# A nanobody against the helices of a Paraburkholderia zinc-finger protein

A lone tryptophan stands out on the helical surface of the target, a zinc-finger domain-containing protein from Paraburkholderia. A nanobody directed at this surface was altered in steps, each compared with the best design so far, called the template. All structures and changes in binding were computed, and none was measured.

Target sequence: MSDLHRQDRIDELVQKLSAMLTVTCGECGEPFRRMSDNIQDNYMWACADMARKLQDLILGTSKANRTTAENDHA

Starting nanobody: QVQLQESGGGLVQAGGSLRLSCAASGSISSILILGWYRQAPGKLRELVAAIMRGGSTRYADSVKGRFTISRDNAKNTVYLQMNSLKAEDTAVYYCNAEGLVAFLIVDYWGQGTQVTVSS

Computed backbone of the complex, before any changes:
């Protein structure tokens, strides 16, 4: 993936993830919180998948490579 | 601000079973996903199983049908029941908690527990 396409993908994921998370917060999130656990979980899996993809694009690392480099949980 | 304490690792014969536990404490309200990863010597760490806040699960293909992840909300504890163990399951198993802060994943890790499967 070229640097230009990678940056376009980052911008896209930031916008989409921000929009999806807004649906879960505050007064906007009241309908979300009343949905079944299954619906909420699948929605949050999608958010987590986007966040993981975004993090990988920004940092260039996978979660598999971070186990021993982190001394503390912040 | 999340602490994870694993237990339950050890030595077991092939075909045997083990149950891993991981107790979460601290700022746990931000936790979205709890899970288990493993790392064998000379290999990259890999996902074993993960469980979302409401109970839905994901598994690595290599452990489907043999391992079961579950959680006890009253104890803030996640479990990994490992059945039909094979030599290839030998690894250090790490408890993981994923929080979502804004749009970034924040990972918390336990110290790891060794699982050794003898043939």
């Amino acid at each position: 993936m070229s640097d230009l396409h990678r940056q376009d993908r980052i911008d896209e994921l930031v916008q989409k993830l921000s929009a999806m998370l807004t649906v879960t917060c505050g007064e906007c999130g009241e309908p979300f919180r009343r949905m079944s656990d299954n619906i909420q979980d699948n929605y949050m899996w999608a958010c987590a998948d986007m966040a993981r993809k975004l993090q990988d694009l920004i940092l260039g690392t996978s979660k598999a490579n971070r186990t021993t480099a982190e001394n503390d949980h912040a | 601000q999340v602490q994870l304490q694993e237990s339950g690792g050890g030595l077991v014969q092939a075909g045997g079973s083990l149950r891993l536990s991981c107790a979460a404490s601290g700022s746990i309200s931000s936790i979205l996903i709890l899970g288990w990863y493993r790392q064998a010597p000379g290999k990259l760490r890999e996902l074993v199983a993960a469980i979302m806040r409401g109970g839905s699960t994901r598994y690595a293909d290599s452990v489907k049908g043999r391992f079961t992840i579950s959680r006890d909300n009253a104890k803030n504890t996640v479990y990994l029941q490992m059945n039909s163990l094979k030599a290839e399951d030998t690894a250090v198993y790490y408890c993981n908690a994923e929080g979502l802060v804004a749009f970034l994943i924040v990972d918390y890790w336990g110290q790891g527990t060794q699982v050794t499967v003898s043939s």

Numbering runs sequentially along each chain, without an antibody scheme. Replaced residues always belong to the nanobody.

## CDR3 and its neighbouring loops

The first step put glutamine in place of Glu98 and leucine in place of Phe103, producing tighter predicted binding and a new template. Gln98 traded salt bridges with the target's Arg52 and Lys63 for a hydrogen bond to Arg52. Leu103 still touched target Val14 and Leu17, but not Leu54. The contacts alone did not explain the gain.

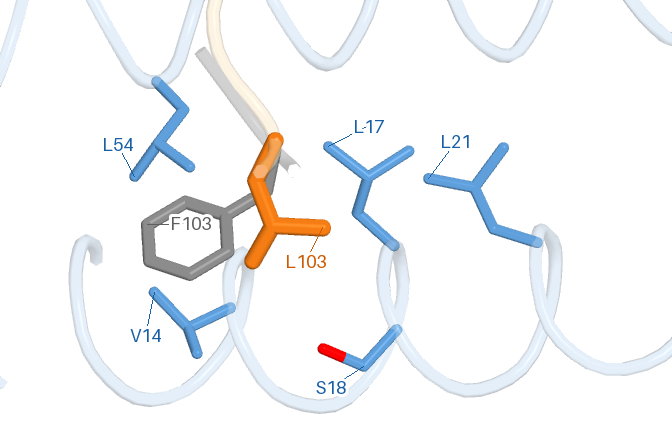
Leucine (orange) in place of Phe103 (gray), with target Val14, Leu17 and Leu54 (blue). Only one of the repeated predictions is pictured each time, with dashes for its possible hydrogen bonds; the text goes by what most predictions agree on, which may be fewer bonds.

With histidine in place of Ser56 and leucine in place of Ile105, computed affinity was on par with the template, which stayed. His56 kept the hydrogen bonds to target Asp41 and Trp45, the lone tryptophan. Leu105 lost contact with target Ala51 and Gln55, apparently at little net cost.

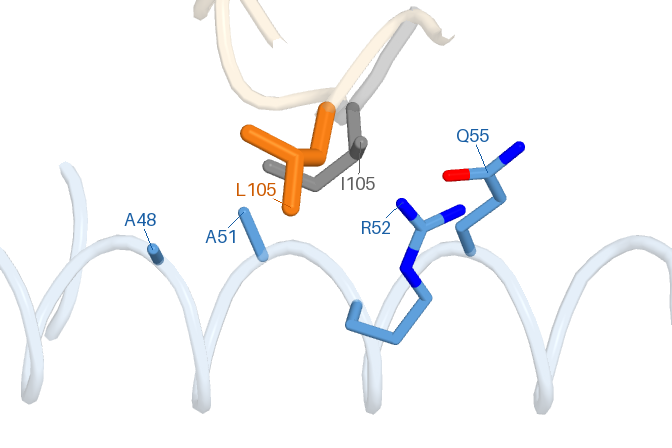
Leucine in place of Ile105, with target Ala48, Ala51, Arg52 and Gln55.

Given methionine in place of Arg58 and phenylalanine in place of Leu103, the nanobody trailed the template badly in predicted binding. It could not be placed reliably, so its contacts were unknown. Arg58 had lain against target Trp45 and formed a salt bridge with Asp49, a bond unavailable to uncharged methionine.

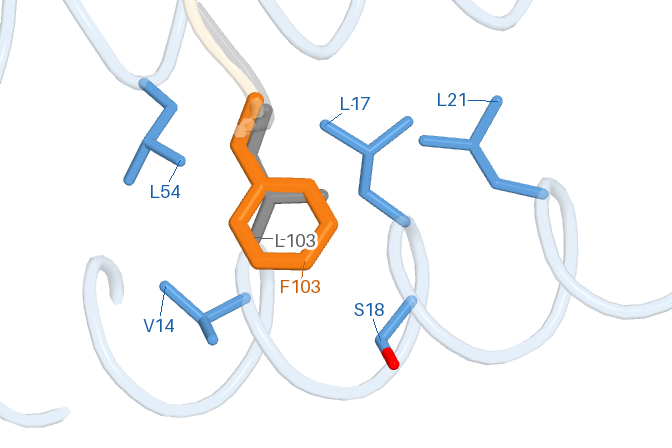
Phenylalanine in place of Leu103, with target Val14, Leu17 and Leu21.

What methionine in place of Ile33 and isoleucine in place of Leu103 produced was far weaker predicted binding. Met33 still met target Trp45, and Ile103 added target Leu54 to its neighbours. The nanobody's Ser56 lost its hydrogen bond to Trp45 and gained one to Asp41. These modest changes left the large drop unexplained.

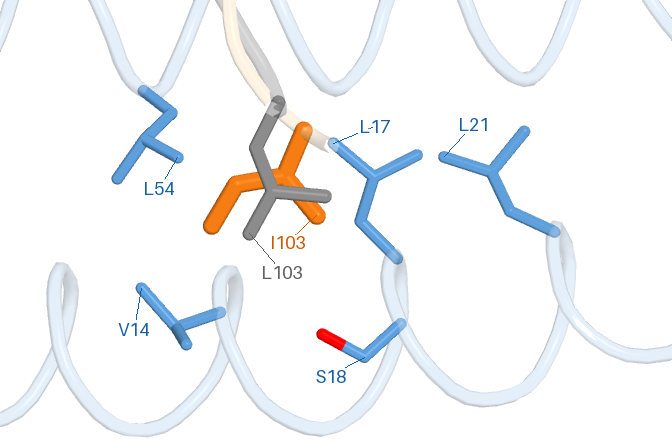
Isoleucine in place of Leu103, with target Val14, Leu17 and Leu54.

## Around the target's Asp41, Ala48 and Arg52

With threonine in place of Ser56 and glycine in place of Ala102, computed affinity improved, and this variant became the template. Thr56 added a side-chain hydrogen bond to target Asp41 while keeping the one to Trp45. Gly102 only grazed target Leu21, and the nanobody's Leu103 reached Leu54. Either replacement could have contributed.

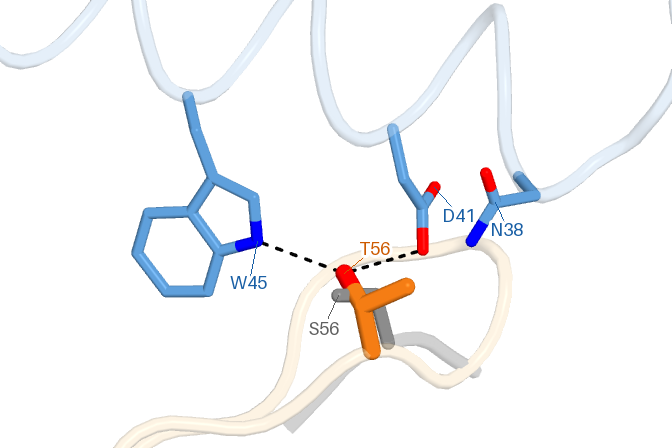
Threonine in place of Ser56, with target Asn38, Asp41 and Trp45.

Predicted binding with lysine in place of Arg53 and isoleucine in place of Leu100 resembled that of the template, which was retained. Position 53 remained marginal to target Asp41. Ile100 touched target Cys47, Ala48 and Ala51 as well as Leu21, but the wider contact brought no evident benefit.

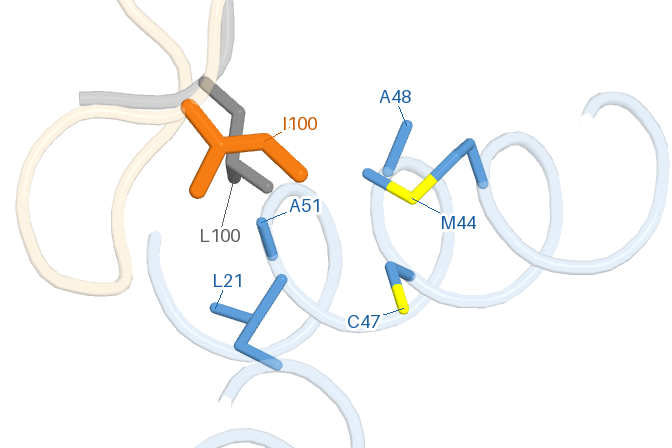
Isoleucine in place of Leu100, with target Leu21, Cys47, Ala48 and Ala51.

Lysine in place of Arg53, now with glutamate in place of Asp107, left predicted binding about unaltered and the template unchanged. Although still acidic, Glu107 lost the salt bridge to target Arg52, suggesting that this bridge was dispensable.

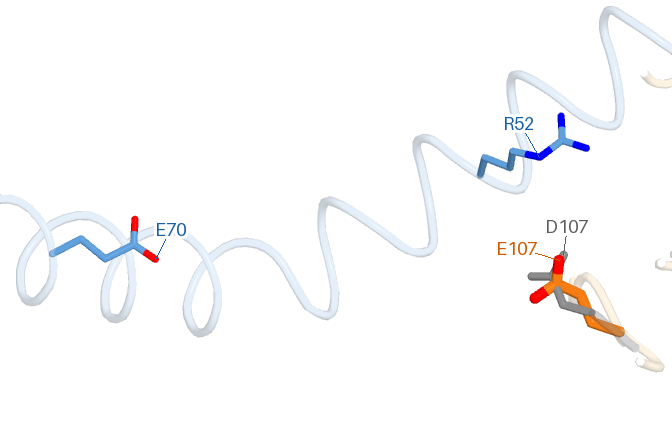
Glutamate in place of Asp107, with target Arg52 and Glu70.

With phenylalanine in place of Leu103 and glutamine in place of Ile105, modelled affinity declined sharply. Phe103 kept leucine's partners, but Gln105 lost the packing against target Ala48 and Ala51, and the nanobody's Leu104 left Gln55. A polar amide may have suited those alanines poorly, though phenylalanine could have shared the blame.

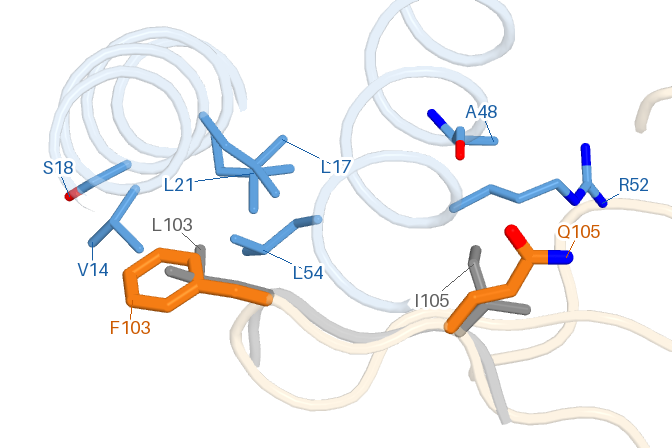
Phenylalanine in place of Leu103 and glutamine in place of Ile105, with target Val14, Leu17, Ala48 and Arg52.

A variant with leucine in place of Ile105 and asparagine in place of Asp107 roughly matched the template in predicted binding and was not adopted. The pose shifted and the salt bridge to target Arg52 disappeared. Leu105 still packed against target Ala48 and Arg52 and kept its backbone hydrogen bond to Gln55.

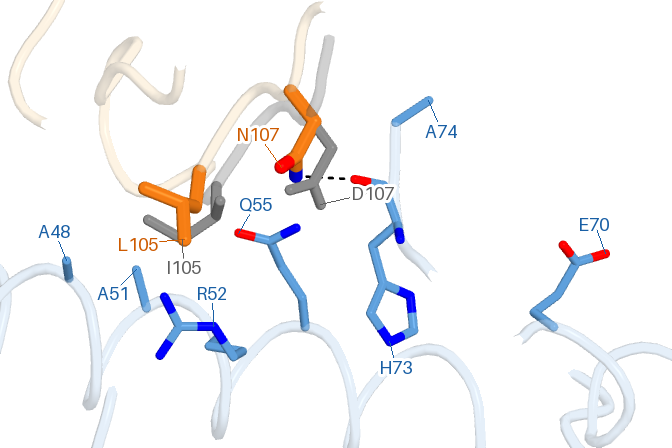
Leucine in place of Ile105 and asparagine in place of Asp107, with target Ala48, Arg52 and Gln55.

## Along the CDR3 loop

What phenylalanine in place of Leu100 and tryptophan in place of Leu104 produced was tighter predicted binding, and both entered the template. Leu100 had packed only against target Leu21, whereas Phe100 also reached Leu17, Met44, Cys47, Ala48 and Ala51. Trp104 extended from target Gln55 to Ile58 and Leu59. The rings probably buried more nonpolar surface, outweighing the nanobody's lost contact between Leu103 and target Leu54.

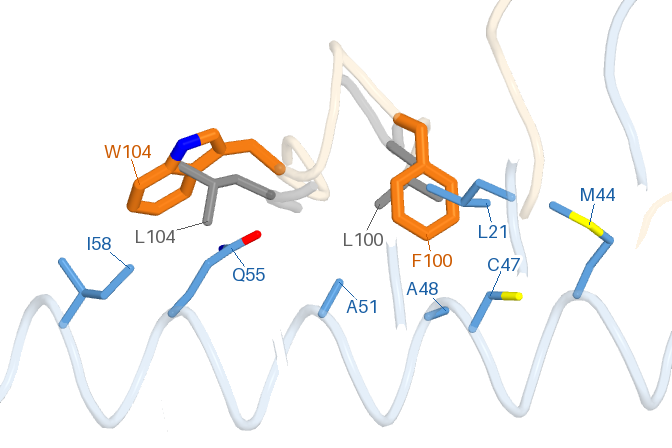
Phenylalanine in place of Leu100 and tryptophan in place of Leu104, with target Leu21, Met44, Gln55 and Ile58.

With isoleucine in place of Phe100 and histidine in place of Trp104, computed affinity fell. Ile100 no longer reached target Leu17, Met44 or Ala51, and the smaller, more polar His104 made no lasting contact. Both losses pointed to the value of large nonpolar surfaces here.

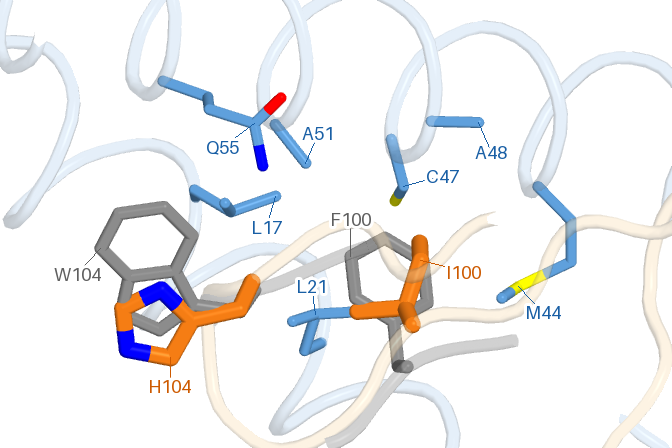
Isoleucine in place of Phe100 and histidine in place of Trp104, with target Leu17, Met44, Ala51 and Gln55.

Predicted binding with glutamine in place of Thr57 and proline in place of Asp107 was much like that of the template, which stood. Position 57 still only brushed target Trp45. The bridge to target Arg52 was lost again, perhaps offset by new contacts from the nanobody's Tyr37, Leu47 and Arg58 to the target's terminal Ala74.

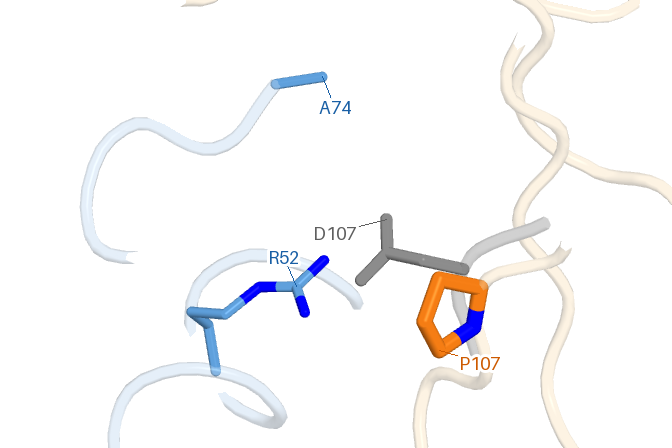
Proline in place of Asp107, with target Arg52 and Ala74.

## CDR2 and the flank of CDR3

Histidine in place of Thr56 with valine in place of Arg58 produced far weaker predicted binding. His56 lacked threonine's side-chain bond to target Asp41, Val58 could not pair with Asp49, and the nanobody's Ile33 and Ala50 left Trp45. Since histidine had been tolerated earlier, losing arginine was the likelier cause.

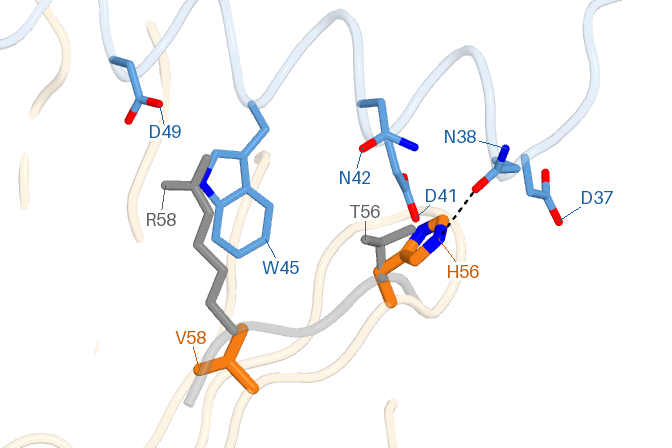
Histidine in place of Thr56 and valine in place of Arg58, with target Asp41, Trp45 and Asp49.

With glutamine in place of Gly54 and valine in place of Ile105, modelled affinity dropped steeply. Gln54 added packing against target Asp37, Gln40 and Asp41, and Val105 kept isoleucine's partners. However, the nanobody's Arg58 lost its bridge to target Asp49, possibly because a side chain at position 54 disturbed CDR2.

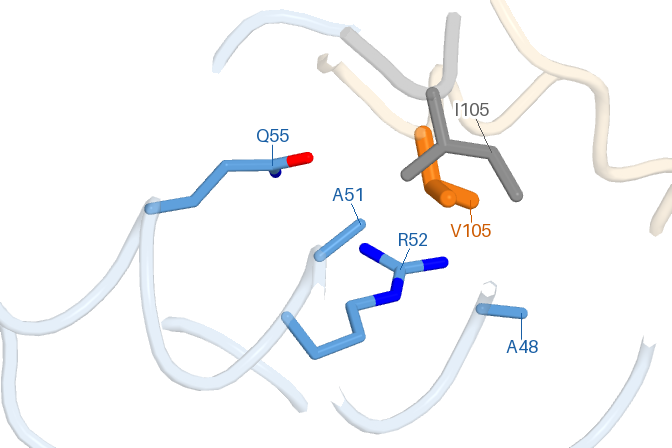
Valine in place of Ile105, with target Ala48, Ala51, Arg52 and Gln55.

Given valine in place of Ala50 and leucine in place of Trp104, predicted binding lagged behind the template. Leu104 kept target Gln55 but fell short of Ile58 and Leu59. Val50 still met target Trp45, but the pose moved and the nanobody's Ile33 lost that contact, so either site could have been responsible.

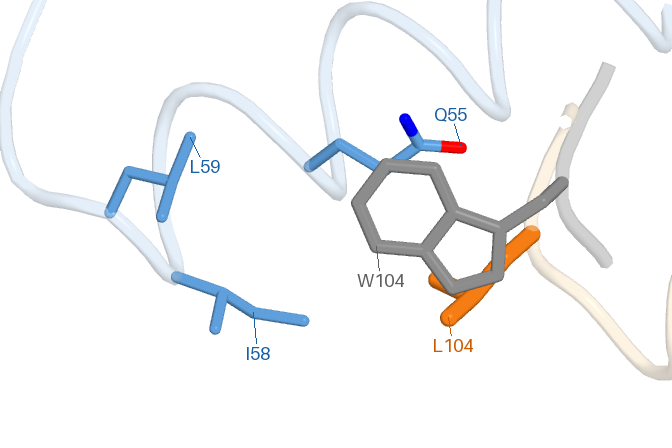
Leucine in place of Trp104, with target Gln55, Ile58 and Leu59.

What tyrosine in place of Met52 and phenylalanine in place of Asp107 produced was much weaker predicted binding. Tyr52 lost target Met44, while the nanobody's Ile33, Ala50 and Thr56 stopped packing against Trp45. Phe107 found no steady partner. Position 107 had tolerated such losses before, so the rigid ring at 52 was the stronger suspect.

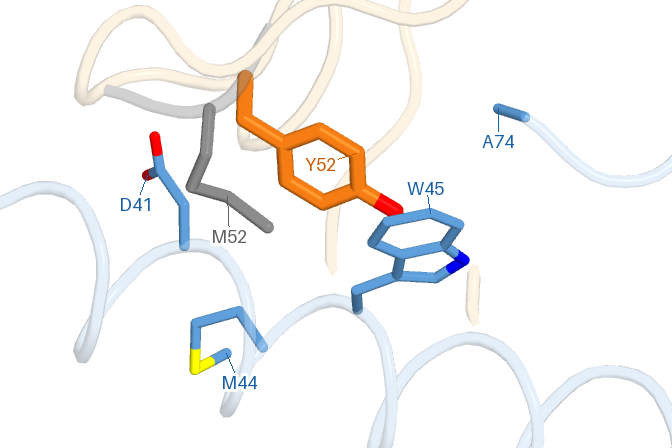
Tyrosine in place of Met52, with target Asp41, Met44 and Trp45.

With tryptophan in place of Ile105 and valine in place of Asp107, computed affinity declined greatly. Trp105 lost target Ala51, and Val107 lost Arg52. The pose shifted, separating the nanobody's Ala50, Arg58 and Leu103 from target Trp45, Asp49 and Val14, respectively. The indole may have been too bulky for this spot.

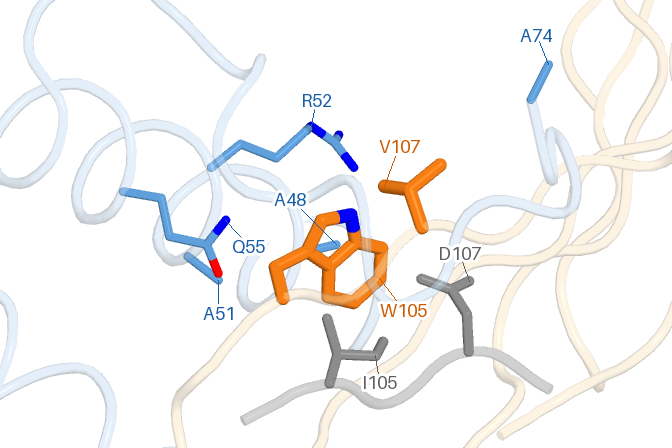
Tryptophan in place of Ile105 and valine in place of Asp107, with target Ala48, Ala51 and Arg52.

Predicted binding with tyrosine in place of Thr56 and alanine in place of Arg58 fell far behind the template. Both residues touched target Trp45, but the side-chain bond to Asp41 and the bridge to Asp49 were gone, as was packing by the nanobody's Ala50. Nonpolar contact apparently could not substitute for those polar bonds.

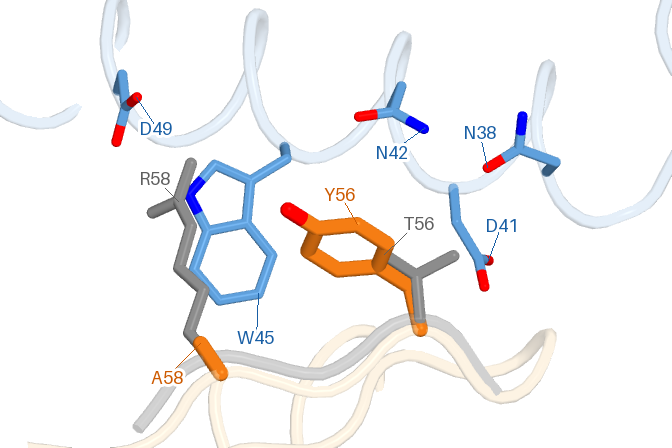
Tyrosine in place of Thr56 and alanine in place of Arg58, with target Asp41, Trp45 and Asp49.

## The whole interface

The best design carried Thr56, Gln98, Phe100, Gly102, Leu103 and Trp104. Its interface was modelled with confidence, and its predicted binding far surpassed that of the start.

Final nanobody: QVQLQESGGGLVQAGGSLRLSCAASGSISSILILGWYRQAPGKLRELVAAIMRGGTTRYADSVKGRFTISRDNAKNTVYLQMNSLKAEDTAVYYCNAQGFVGLWIVDYWGQGTQVTVSS

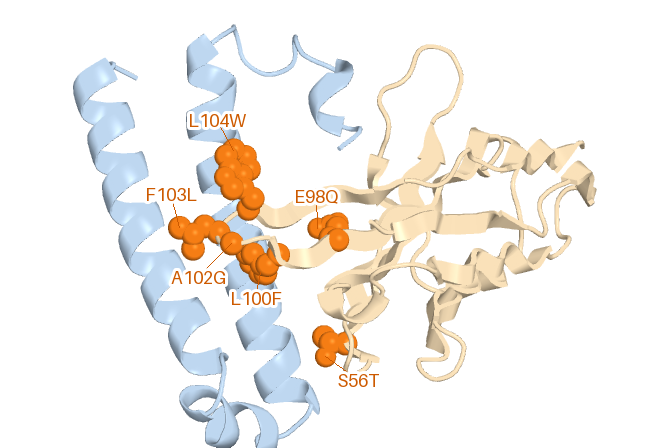
The final complex, with the target pale blue, the nanobody pale orange and side chains that differ from the start as orange spheres.

Around the target's Trp45 and Asp41, the predictions favored close packing by the nanobody's Ile33, Ala50 and Met52, backbone hydrogen bonds from Gly54 and Gly55, and a small hydroxyl side chain at 56. They also favored Arg58 opposite target Asp49: every variant without it fared far worse, though each carried another replacement.

In CDR3, they favored large aromatics at 100 and 104, facing the target's Leu21–Met44 and Ile58–Leu59 patches. Leucine suited 103, beside target Val14 and Leu17, and isoleucine or leucine suited 105, over Ala48. Gln98 supplied a hydrogen bond to target Arg52, whereas the salt bridge from 107 appeared optional.

With the caution that all replacements came in pairs, the predictions argued against added bulk at 52 or 54, phenylalanine or isoleucine at 103, smaller side chains at 104, and glutamine, valine or tryptophan at 105.